The target is a DUF4158 domain-containing protein from the Bacillus cereus group.

Target sequence: MKKNWTEDELLENFILVDIERKLIGNKTGASRLGFTVLLKYFQYEARFPVEKNDIPKTVVEYIAKQLNLSSDLFDQYRWGSEERNYTYHRKQIRDFFSLKSLLIQKESAWNNG

Starting nanobody, numbered sequentially along the chain: QVQLQESGGGLVQSGGSLRLSCAASRNILGAYRMGWYRQAPGNQRELVASIYFDGTIIYVDSVKGRFTISRDIAENTVYLQMNSLNPEDTAVYYCKGSWIGGFGIEKYWGKGTQVTVSS

The predicted pose of the binder on its target:
């Protein structure tokens, strides 16, 4: 992921929309921020970051602001294949993107409603 | 793989209106986000407006109240209605589409349409 982001680029690529907020759900603290950073990184790169430093600080700060969280909570997010929450969050994100037919169904309901 | 074709650009006097169209070769019902960008000579390409699949609409401050993004599912087309145009709006306007793929968001650009606003 590139290191330098303008305000308009952050808005375009990292704004949180309703379906993403529903996916984040009731997660709190470091898990809420860490999950959301993984989600938005995956949406942008089509892959998960290898390490926390793959995500620029400005991107983490932009996401944290939208969640009303300190960006420092990202440092507390437990990272790695041995972490059950980290593994679960990645699975949750992959499953979300595997359900693209759900997005088509929501669009059809929107048109009918 | 996805084709986006812009149309509706042209020459217009200040205060005038234009409507841009972006016809897509992939069903826009499945699009995560559709958007309009512009690039004036010597400048970087910049966001103008975006519409998300859930109906969320984003405008940059310089076009709020003057421009309206919309889409027509039946025509598989995204529009940008541009009113109260001024010479600073002169640019090539690009359509961008983002679709959910197996591993994330797939992004595609159109070739652009010229908008020229004379004083």
């Amino acid at each position: 992921m590139k290191k330098n982001w303008t305000e308009d680029e952050l808005l375009e690529n990292f704004i949180l929309v309703d379906i993403e907020r529903k996916l984040i759900g009731n997660k709190t603290g470091a898990s809420r921020l860490g999950f959301t950073v993984l989600l938005k990184y995956f949406q942008y790169e089509a892959r998960f970051p290898v390490e926390k430093n793959d995500i620029p600080k400005t991107v983490v700060e932009y996401i944290a602001k939208q969640l009303n969280l300190s960006s420092d909570l990202f440092d507390q997010y437990r990272w790695g294949s041995e972490e059950r929450n980290y593994t679960y969050h990645r699975k949750q994100i992959r499953d979300f993107f595997s359900l693209k037919s759900l997005l088509i169904q929501k669009e059809s309901a929107w048109n009918n409603g | 793989q996805v084709q986006l074709q812009e149309s509706g650009g042209g020459l217009v006097q200040s205060g005038g209106s234009l409507r841009l169209s972006c016809a897509a070769s992939r069903n826009i019902l499945g699009a995560y986000r559709m958007g309009w960008y512009r690039q004036a000579p010597g400048n970087q390409r910049e966001l103008v407006a975006s519409i998300y699949f859930d109906g969320t609409i984003i405008y940059v401050d310089s076009v709020k109240g003057r421009f309206t993004i919309s889409r027509d599912i039946a025509e598989n087309t995204v529009y940008l209605q541009m009113n109260s145009l001024n010479p600073e709006d002169t640019a090539v306007y690009y359509c961008k589409g983002s679709w959910i793929g197996g591993f994330g968001i797939e992004k595609y650009w159109g070739k652009g349409t010229q908008v020229t606003v004379s004083s």

Every structure and every effect on binding described here is a computational prediction, not a measurement.

## Variant 1: CDR1, CDR2 and CDR3

With the binder substitutions L29→V, Y32→K, G55→R and I105→D, predicted binding is weakened relative to the parent sequence, the best design so far. Three of the substitutions introduce charge, two of them in place of an aromatic or aliphatic side chain. Neither sequence settles into a reliable pose, so contacts cannot explain the result, and the starting sequence remains the parent.

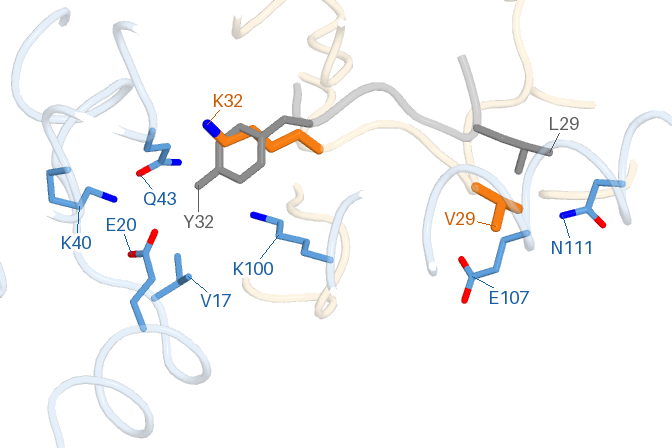
Y32→K and L29→V near target residues including E20, Q43 and E107, with old side chains in gray, new ones in orange and target residues in blue. In every panel, a dashed line is a polar contact in that particular model; only those that persist from model to model count as bonds in the text.

## Variant 2: positions 52 and 104

Next come Y52→V in CDR2 and G104→M in CDR3, which are predicted to reduce binding. One removes an aromatic ring and its hydroxyl, while the other adds a side chain at a flexible glycine. The model still cannot place the binder with confidence, leaving the cause open. Both are dropped.

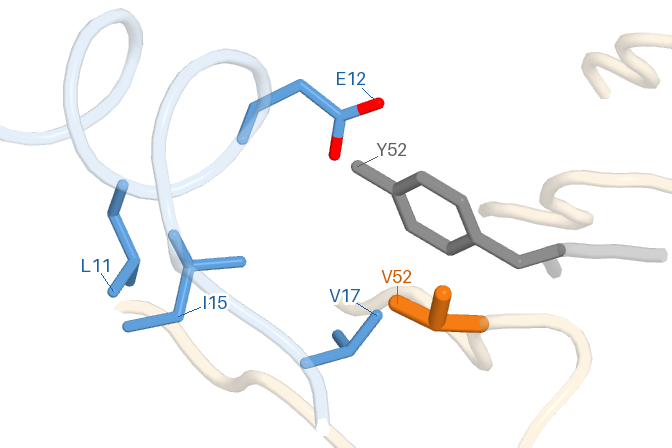
Y52→V with target residues L11, E12, I15 and V17.

## Variant 3: positions 96 and 104

Carrying K96→Q and G104→L in CDR3, this variant is expected to bind more weakly than the parent sequence. It loses a positive charge and gains a bulky hydrophobic group. Both variants that replace G104 have fared worse, but each has a second substitution and no dependable pose, so that position cannot be blamed. The parent stays.

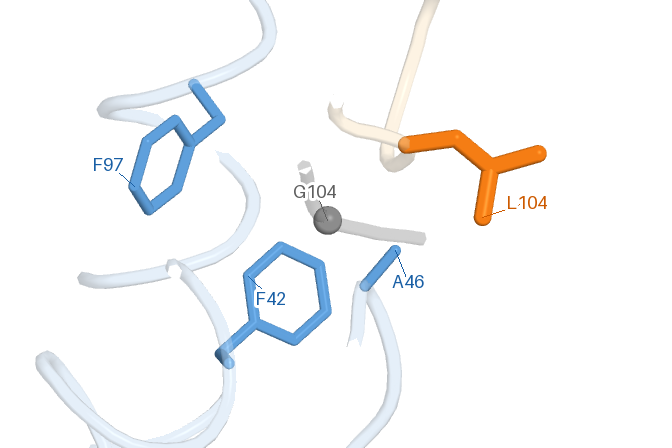
G104→L with target residues F42, A46 and F97.

## Variant 4: position 29

L29→Q appears, in the model, to have essentially no effect on binding. Making this CDR1 side chain polar while keeping it fairly large leaves the pose unresolved. The substitution is not kept.

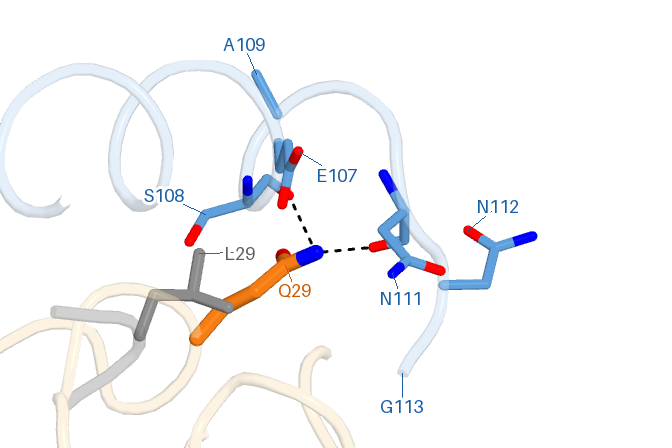
L29→Q with target residues including E107, S108 and N111.

## Variant 5: positions 29 and 53

Predicted binding with L29→S in CDR1 and F53→I in CDR2 improves. A credible pose now emerges, in which binder S29 just brushes target E107 and binder I53 grazes target I19. Such light contacts hardly explain the gain. The smaller side chains may let the loops settle against the target, though their separate contributions are unknown. This variant becomes the parent sequence.

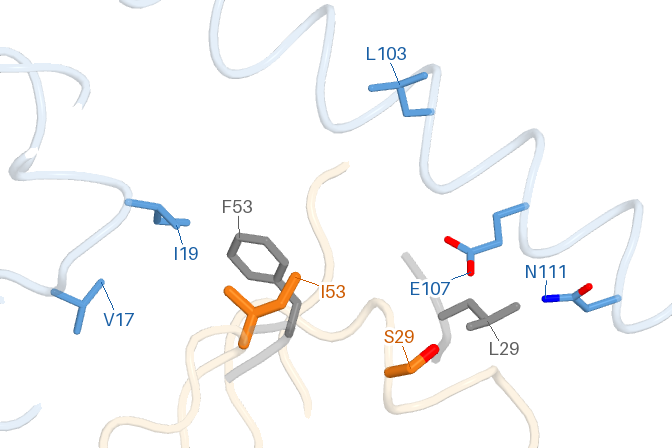
F53→I and L29→S with target residues including V17, I19, L103 and E107.

## Variant 6: position 58

For binding to the target, I58→V is predicted to be harmful. In CDR2, both isoleucine and valine rest against the hydrophobic target residues L11 and I15. Elsewhere, binder I100 loses its packing against target K100. A side chain one carbon shorter might shift how this parent sits, but the local contacts offer no clear explanation. I58 stays.

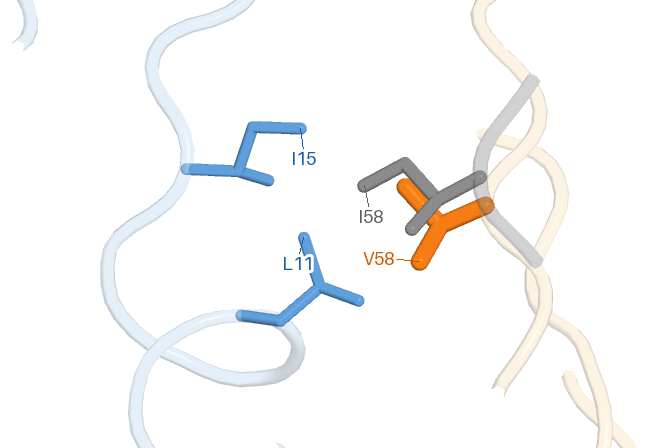
I58→V with target residues L11 and I15.

## Variant 7: positions 27, 56, 100 and 105

The combination of N27→I, T56→N, I100→V and I105→V gives weaker computed binding than the parent sequence. In CDR1, position 27 gives up faint contacts with target E107, N111 and N112. In CDR2, N56 lies against target V17 as threonine did.

In CDR3, V100 keeps target F97 and S101 but exchanges K100 for I104, and V105 still meets target Q43 and F97. Binder Y32 even gains a hydrogen bond to target Q43. With most packing preserved, no single cause stands out, and none of the substitutions is kept.

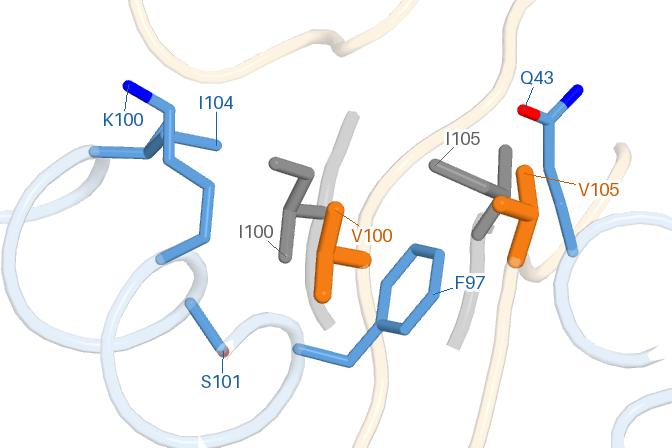
I100→V and I105→V with target residues Q43, F97, K100, S101 and I104.

## Variant 8: positions 30 and 58

G30→E together with I58→V is predicted to leave binding about where it was. The CDR1 glycine skimmed target I104, whereas the glutamate finds no stable partner. Binder V58 keeps target L11 but loses I15, and binder Y32 gains a hydrogen bond to target Q43. These changes may offset one another. The parent is unchanged.

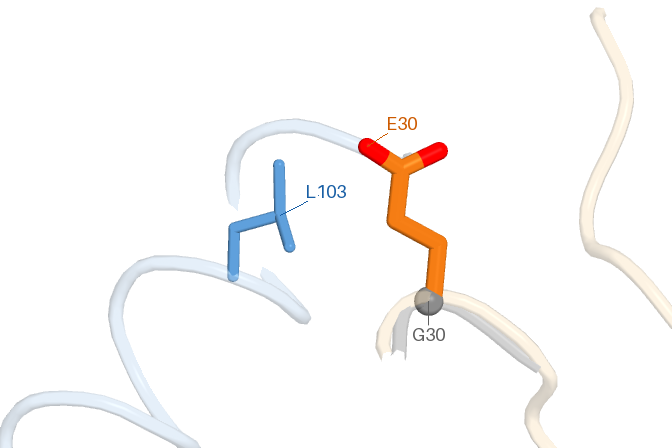
G30→E near target L103, with the old binder laid onto the new pose.

## Variant 9: positions 32 and 56

With Y32→P and T56→R, the binder is expected to bind far more weakly than the parent sequence, and it no longer has a reliable pose. In the parent, Y32 of CDR1 lies against target I19 and Q43 and hydrogen-bonds to E20, while T56 of CDR2 covers target V17.

Proline lacks the aromatic ring and hydroxyl, and it constrains the backbone. Arginine brings a long, charged side chain to a hydrophobic contact. Either could account for the large loss, and both are discarded.

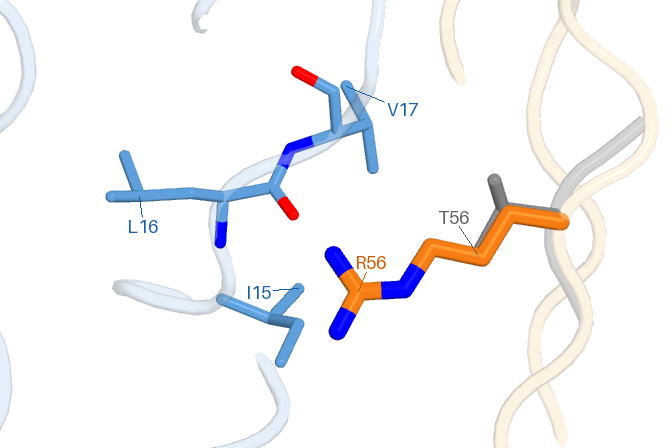
T56→R with target residues I15, L16 and V17, the variant laid onto the earlier design's pose.

## Variant 10: positions 30, 52, 103 and 105

G30→K, Y52→V, F103→V and I105→V appear to impair binding in the model. Binder K30 forms a new salt bridge with target E107, but contacts fall away elsewhere. Binder Y52 had hydrogen-bonded to the backbone of target E12 and packed against I15 and V17; valine retains only V17. Binder T56 also loses its contact with V17.

In CDR3, position 105 keeps target Q43 but loses F97, and position 103 stays at the fringe of target F42 and A46. The lost packing and hydrogen bond plausibly outweigh the new charge pair. The parent stays.

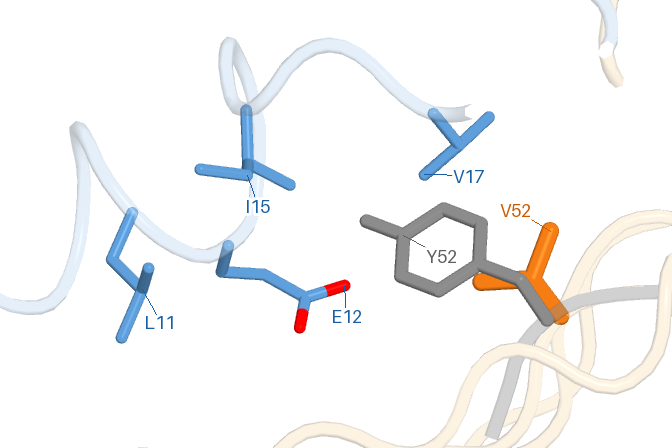
Y52→V with target residues L11, E12, I15 and V17.

## Variant 11: positions 58, 96, 101 and 102

Computed binding with I58→R, K96→R, G101→A and G102→A worsens, and the pose becomes uncertain. In the parent, I58 packs against target L11 and I15, and K96 forms a salt bridge with target E12. Binder G101 brushes target F97 and S101, and the backbone of G102 hydrogen-bonds to that serine.

Arginine could preserve the charge at 96, but it seems ill suited to the hydrophobic patch at 58, and the alanines may restrict CDR3. These effects cannot be separated, and all four substitutions are dropped.

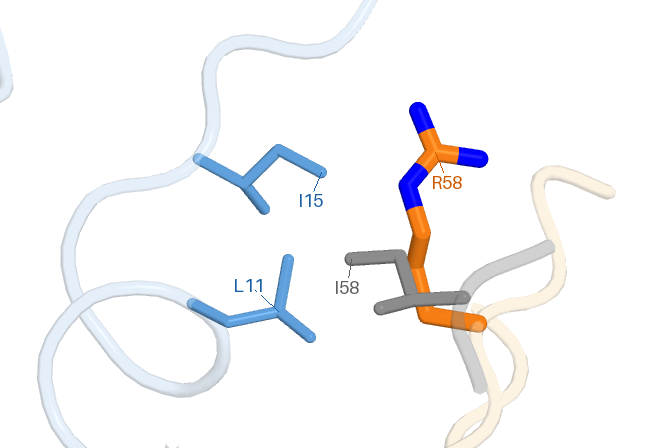
I58→R with target residues L11 and I15.

## Variant 12: positions 56 and 102

For target binding, T56→F and G102→L are predicted to be detrimental. Binder F56 still contacts target V17, but L102 loses the glycine's backbone hydrogen bond to target S101 and only grazes Q105. Binder D54 gains a hydrogen bond to the backbone of target I19, while binder R33 stops packing against target E12. The added bulk may displace the loops without finding new surface to cover. Neither substitution is retained.

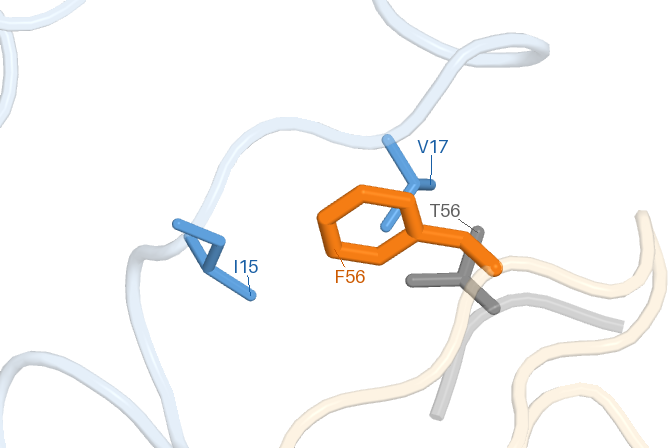
T56→F with target residues I15 and V17.

## Variant 13: positions 26, 29, 52 and 103

With R26→A, S29→T, Y52→K and F103→L, predicted binding is greatly weakened relative to the parent sequence, and no trustworthy pose remains. Binder R26, S29 and F103 had only glancing contacts, with target residues such as I104, E107 and F42, respectively.

Y52 is the likeliest suspect, since lysine cannot reproduce its aromatic packing against target I15 and V17 and may lose the hydrogen bond to the E12 backbone. Every variant replacing Y52 has fared worse, although none changes it alone. The parent is kept.

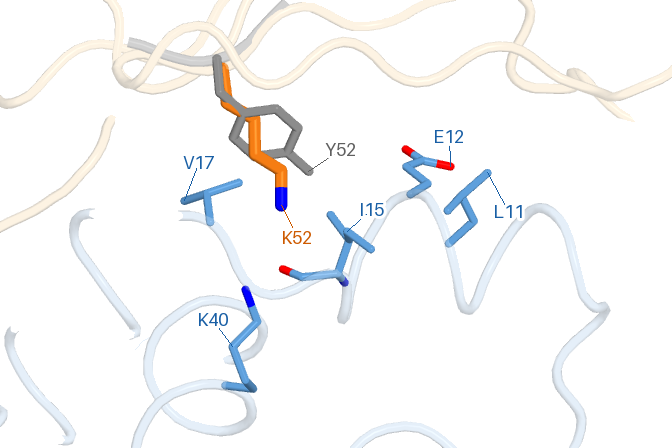
Y52→K with target residues including E12, I15 and V17, the variant laid onto the earlier design's pose.

## Variant 14: positions 30, 100, 101 and 105

Next are G30→D, I100→V, G101→D and I105→L, which are predicted to enhance binding. Where glycine offered only a passing contact, binder D30 packs against target L103 and forms a salt bridge with K106. Binder V100 keeps target F97 and trades K100 and S101 for S98 and L102. Binder L105 preserves the contacts with target Q43 and F97, and D101 has no lasting partner.

Binder Y32 also gains packing against target F96 and F97. The charge pair and fuller coverage of these aromatic residues probably help, but the credit belongs to the set, and I100→V also appeared in the weaker variant 7. All four enter the new parent sequence.

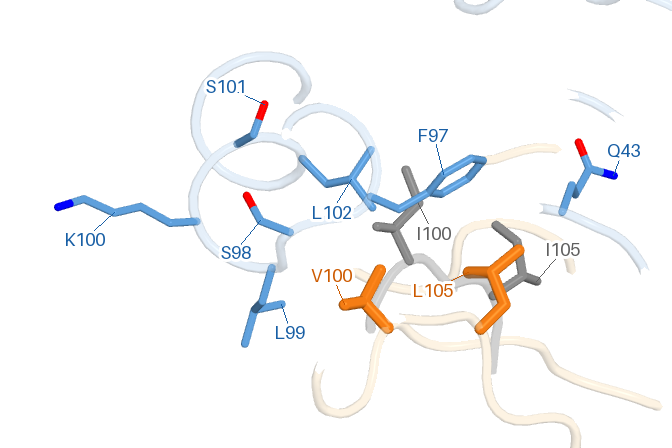
I100→V and I105→L with target residues including Q43, F97, S98 and L102.

## Variant 15: position 30

With D30→W, the binder is expected to bind more weakly than its parent. Tryptophan still packs against target L103 but cannot form the salt bridge to K106. Binder K96 regains a salt bridge with target E12, yet the variant still falls short. This single substitution suggests that, in this pose, a short acidic side chain serves better than aromatic bulk. D30 stays.

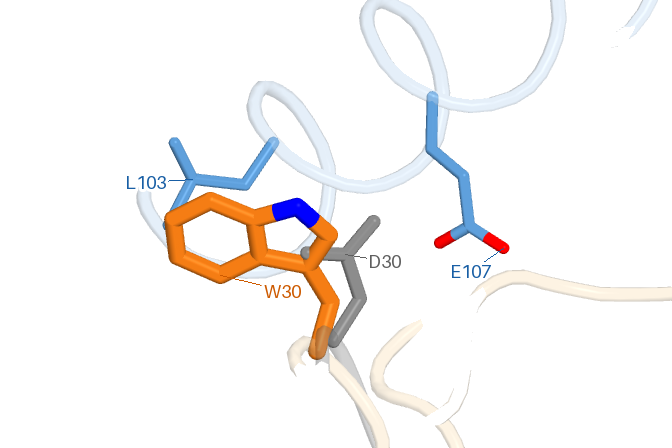
D30→W with target residues L103 and E107, the old binder laid onto the new pose.

## Variant 16: position 33

R33→K appears to improve binding in the model. Both side chains are positive, which suits the acidic neighborhood of target E12, and both hydrogen-bond to its backbone. The slimmer lysine may fit more easily, but the contacts do not reveal why it is preferred. K33 is carried into the parent sequence.

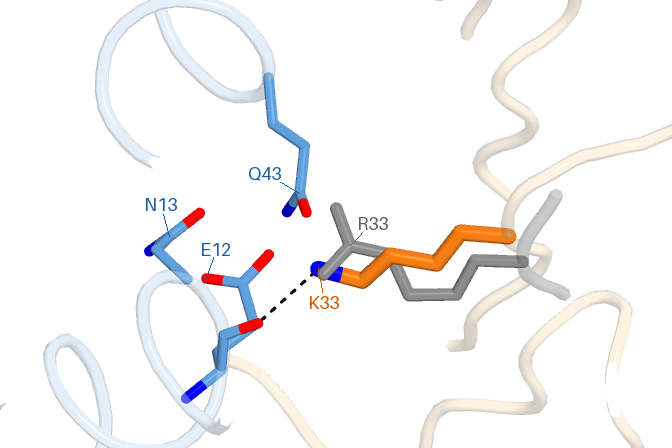
R33→K with target residues E12, N13 and Q43.

## Variant 17: position 56

Predicted binding with T56→S holds roughly steady. Serine lacks threonine's methyl group but still sits against target V17. Binder Y52 loses its hydrogen bond to the backbone of target E12, and framework residue V60 loses its packing against target D8, with little apparent cost. T56 is retained.

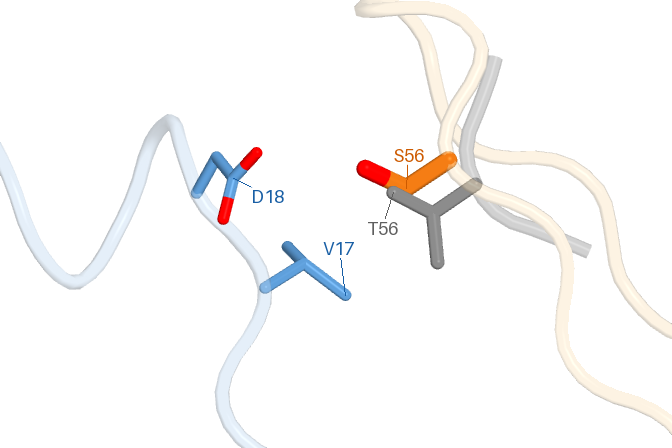
T56→S with target residues V17 and D18.

## Variant 18: position 58

For binding to the target, I58→V is predicted to be inconsequential on this parent. Valine maintains the packing against target L11 and I15. The same substitution was unfavorable in variant 6, so its effect seems to depend on the rest of the binder. I58 remains.

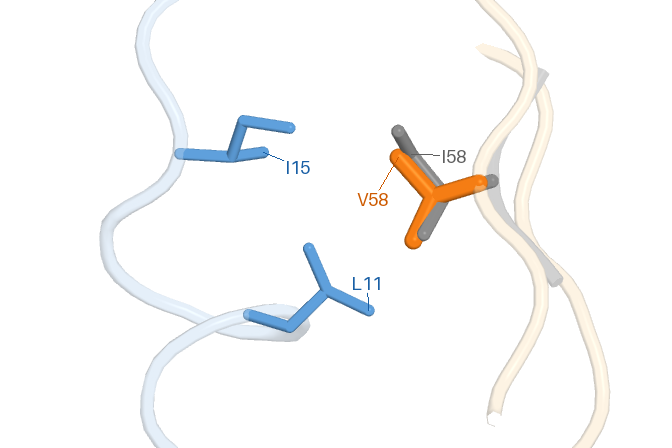
I58→V with target residues L11 and I15.

## The resulting design

The best design overall is variant 16, which carries L29→S, G30→D, R33→K, F53→I, I100→V, G101→D and I105→L. It is predicted to bind far better than the starting nanobody, although its modelled interface is only moderately confident.

Final sequence: QVQLQESGGGLVQSGGSLRLSCAASRNISDAYKMGWYRQAPGNQRELVASIYIDGTIIYVDSVKGRFTISRDIAENTVYLQMNSLNPEDTAVYYCKGSWVDGFGLEKYWGKGTQVTVSS

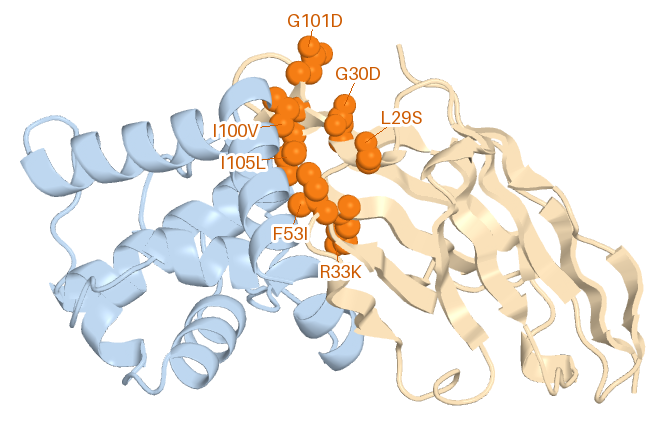
The whole final complex, with the target in pale blue, the binder in pale orange and side chains that differ from the start as orange spheres.

## What the predictions favor

Around target E12, the predictions favor positive charge and hydrogen-bond donors. Binder K96 forms a salt bridge, framework Y37 adds a hydrogen bond, and K33 and Y52 reach the E12 backbone. Lysine is preferred to arginine at 33.

The neighboring target residues L11, I15 and V17 suit uncharged packing partners: tyrosine at binder position 52, a small threonine or serine at 56, and isoleucine at 58, where valine is tolerated in the final design. Binder D54 hydrogen-bonds to the backbone of target D18 and I19.

Around target F97, the favored arrangement combines aromatic and aliphatic side chains. Binder Y32 packs against target Q43, F96 and F97 while hydrogen-bonding to E20. Binder V100 covers target F97, L99 and L102, L105 meets Q43 and F97, and F103 lies against R94 and S98. Nearby, target K106 pairs with small polar residues, a hydrogen-bonding S29 and an acidic D30.

The most direct warning is against replacing D30 with tryptophan. The predictions also discourage replacing binder Y32 or Y52, placing arginine at 56 or 58, and enlarging G102, though that evidence comes only from variants with several substitutions.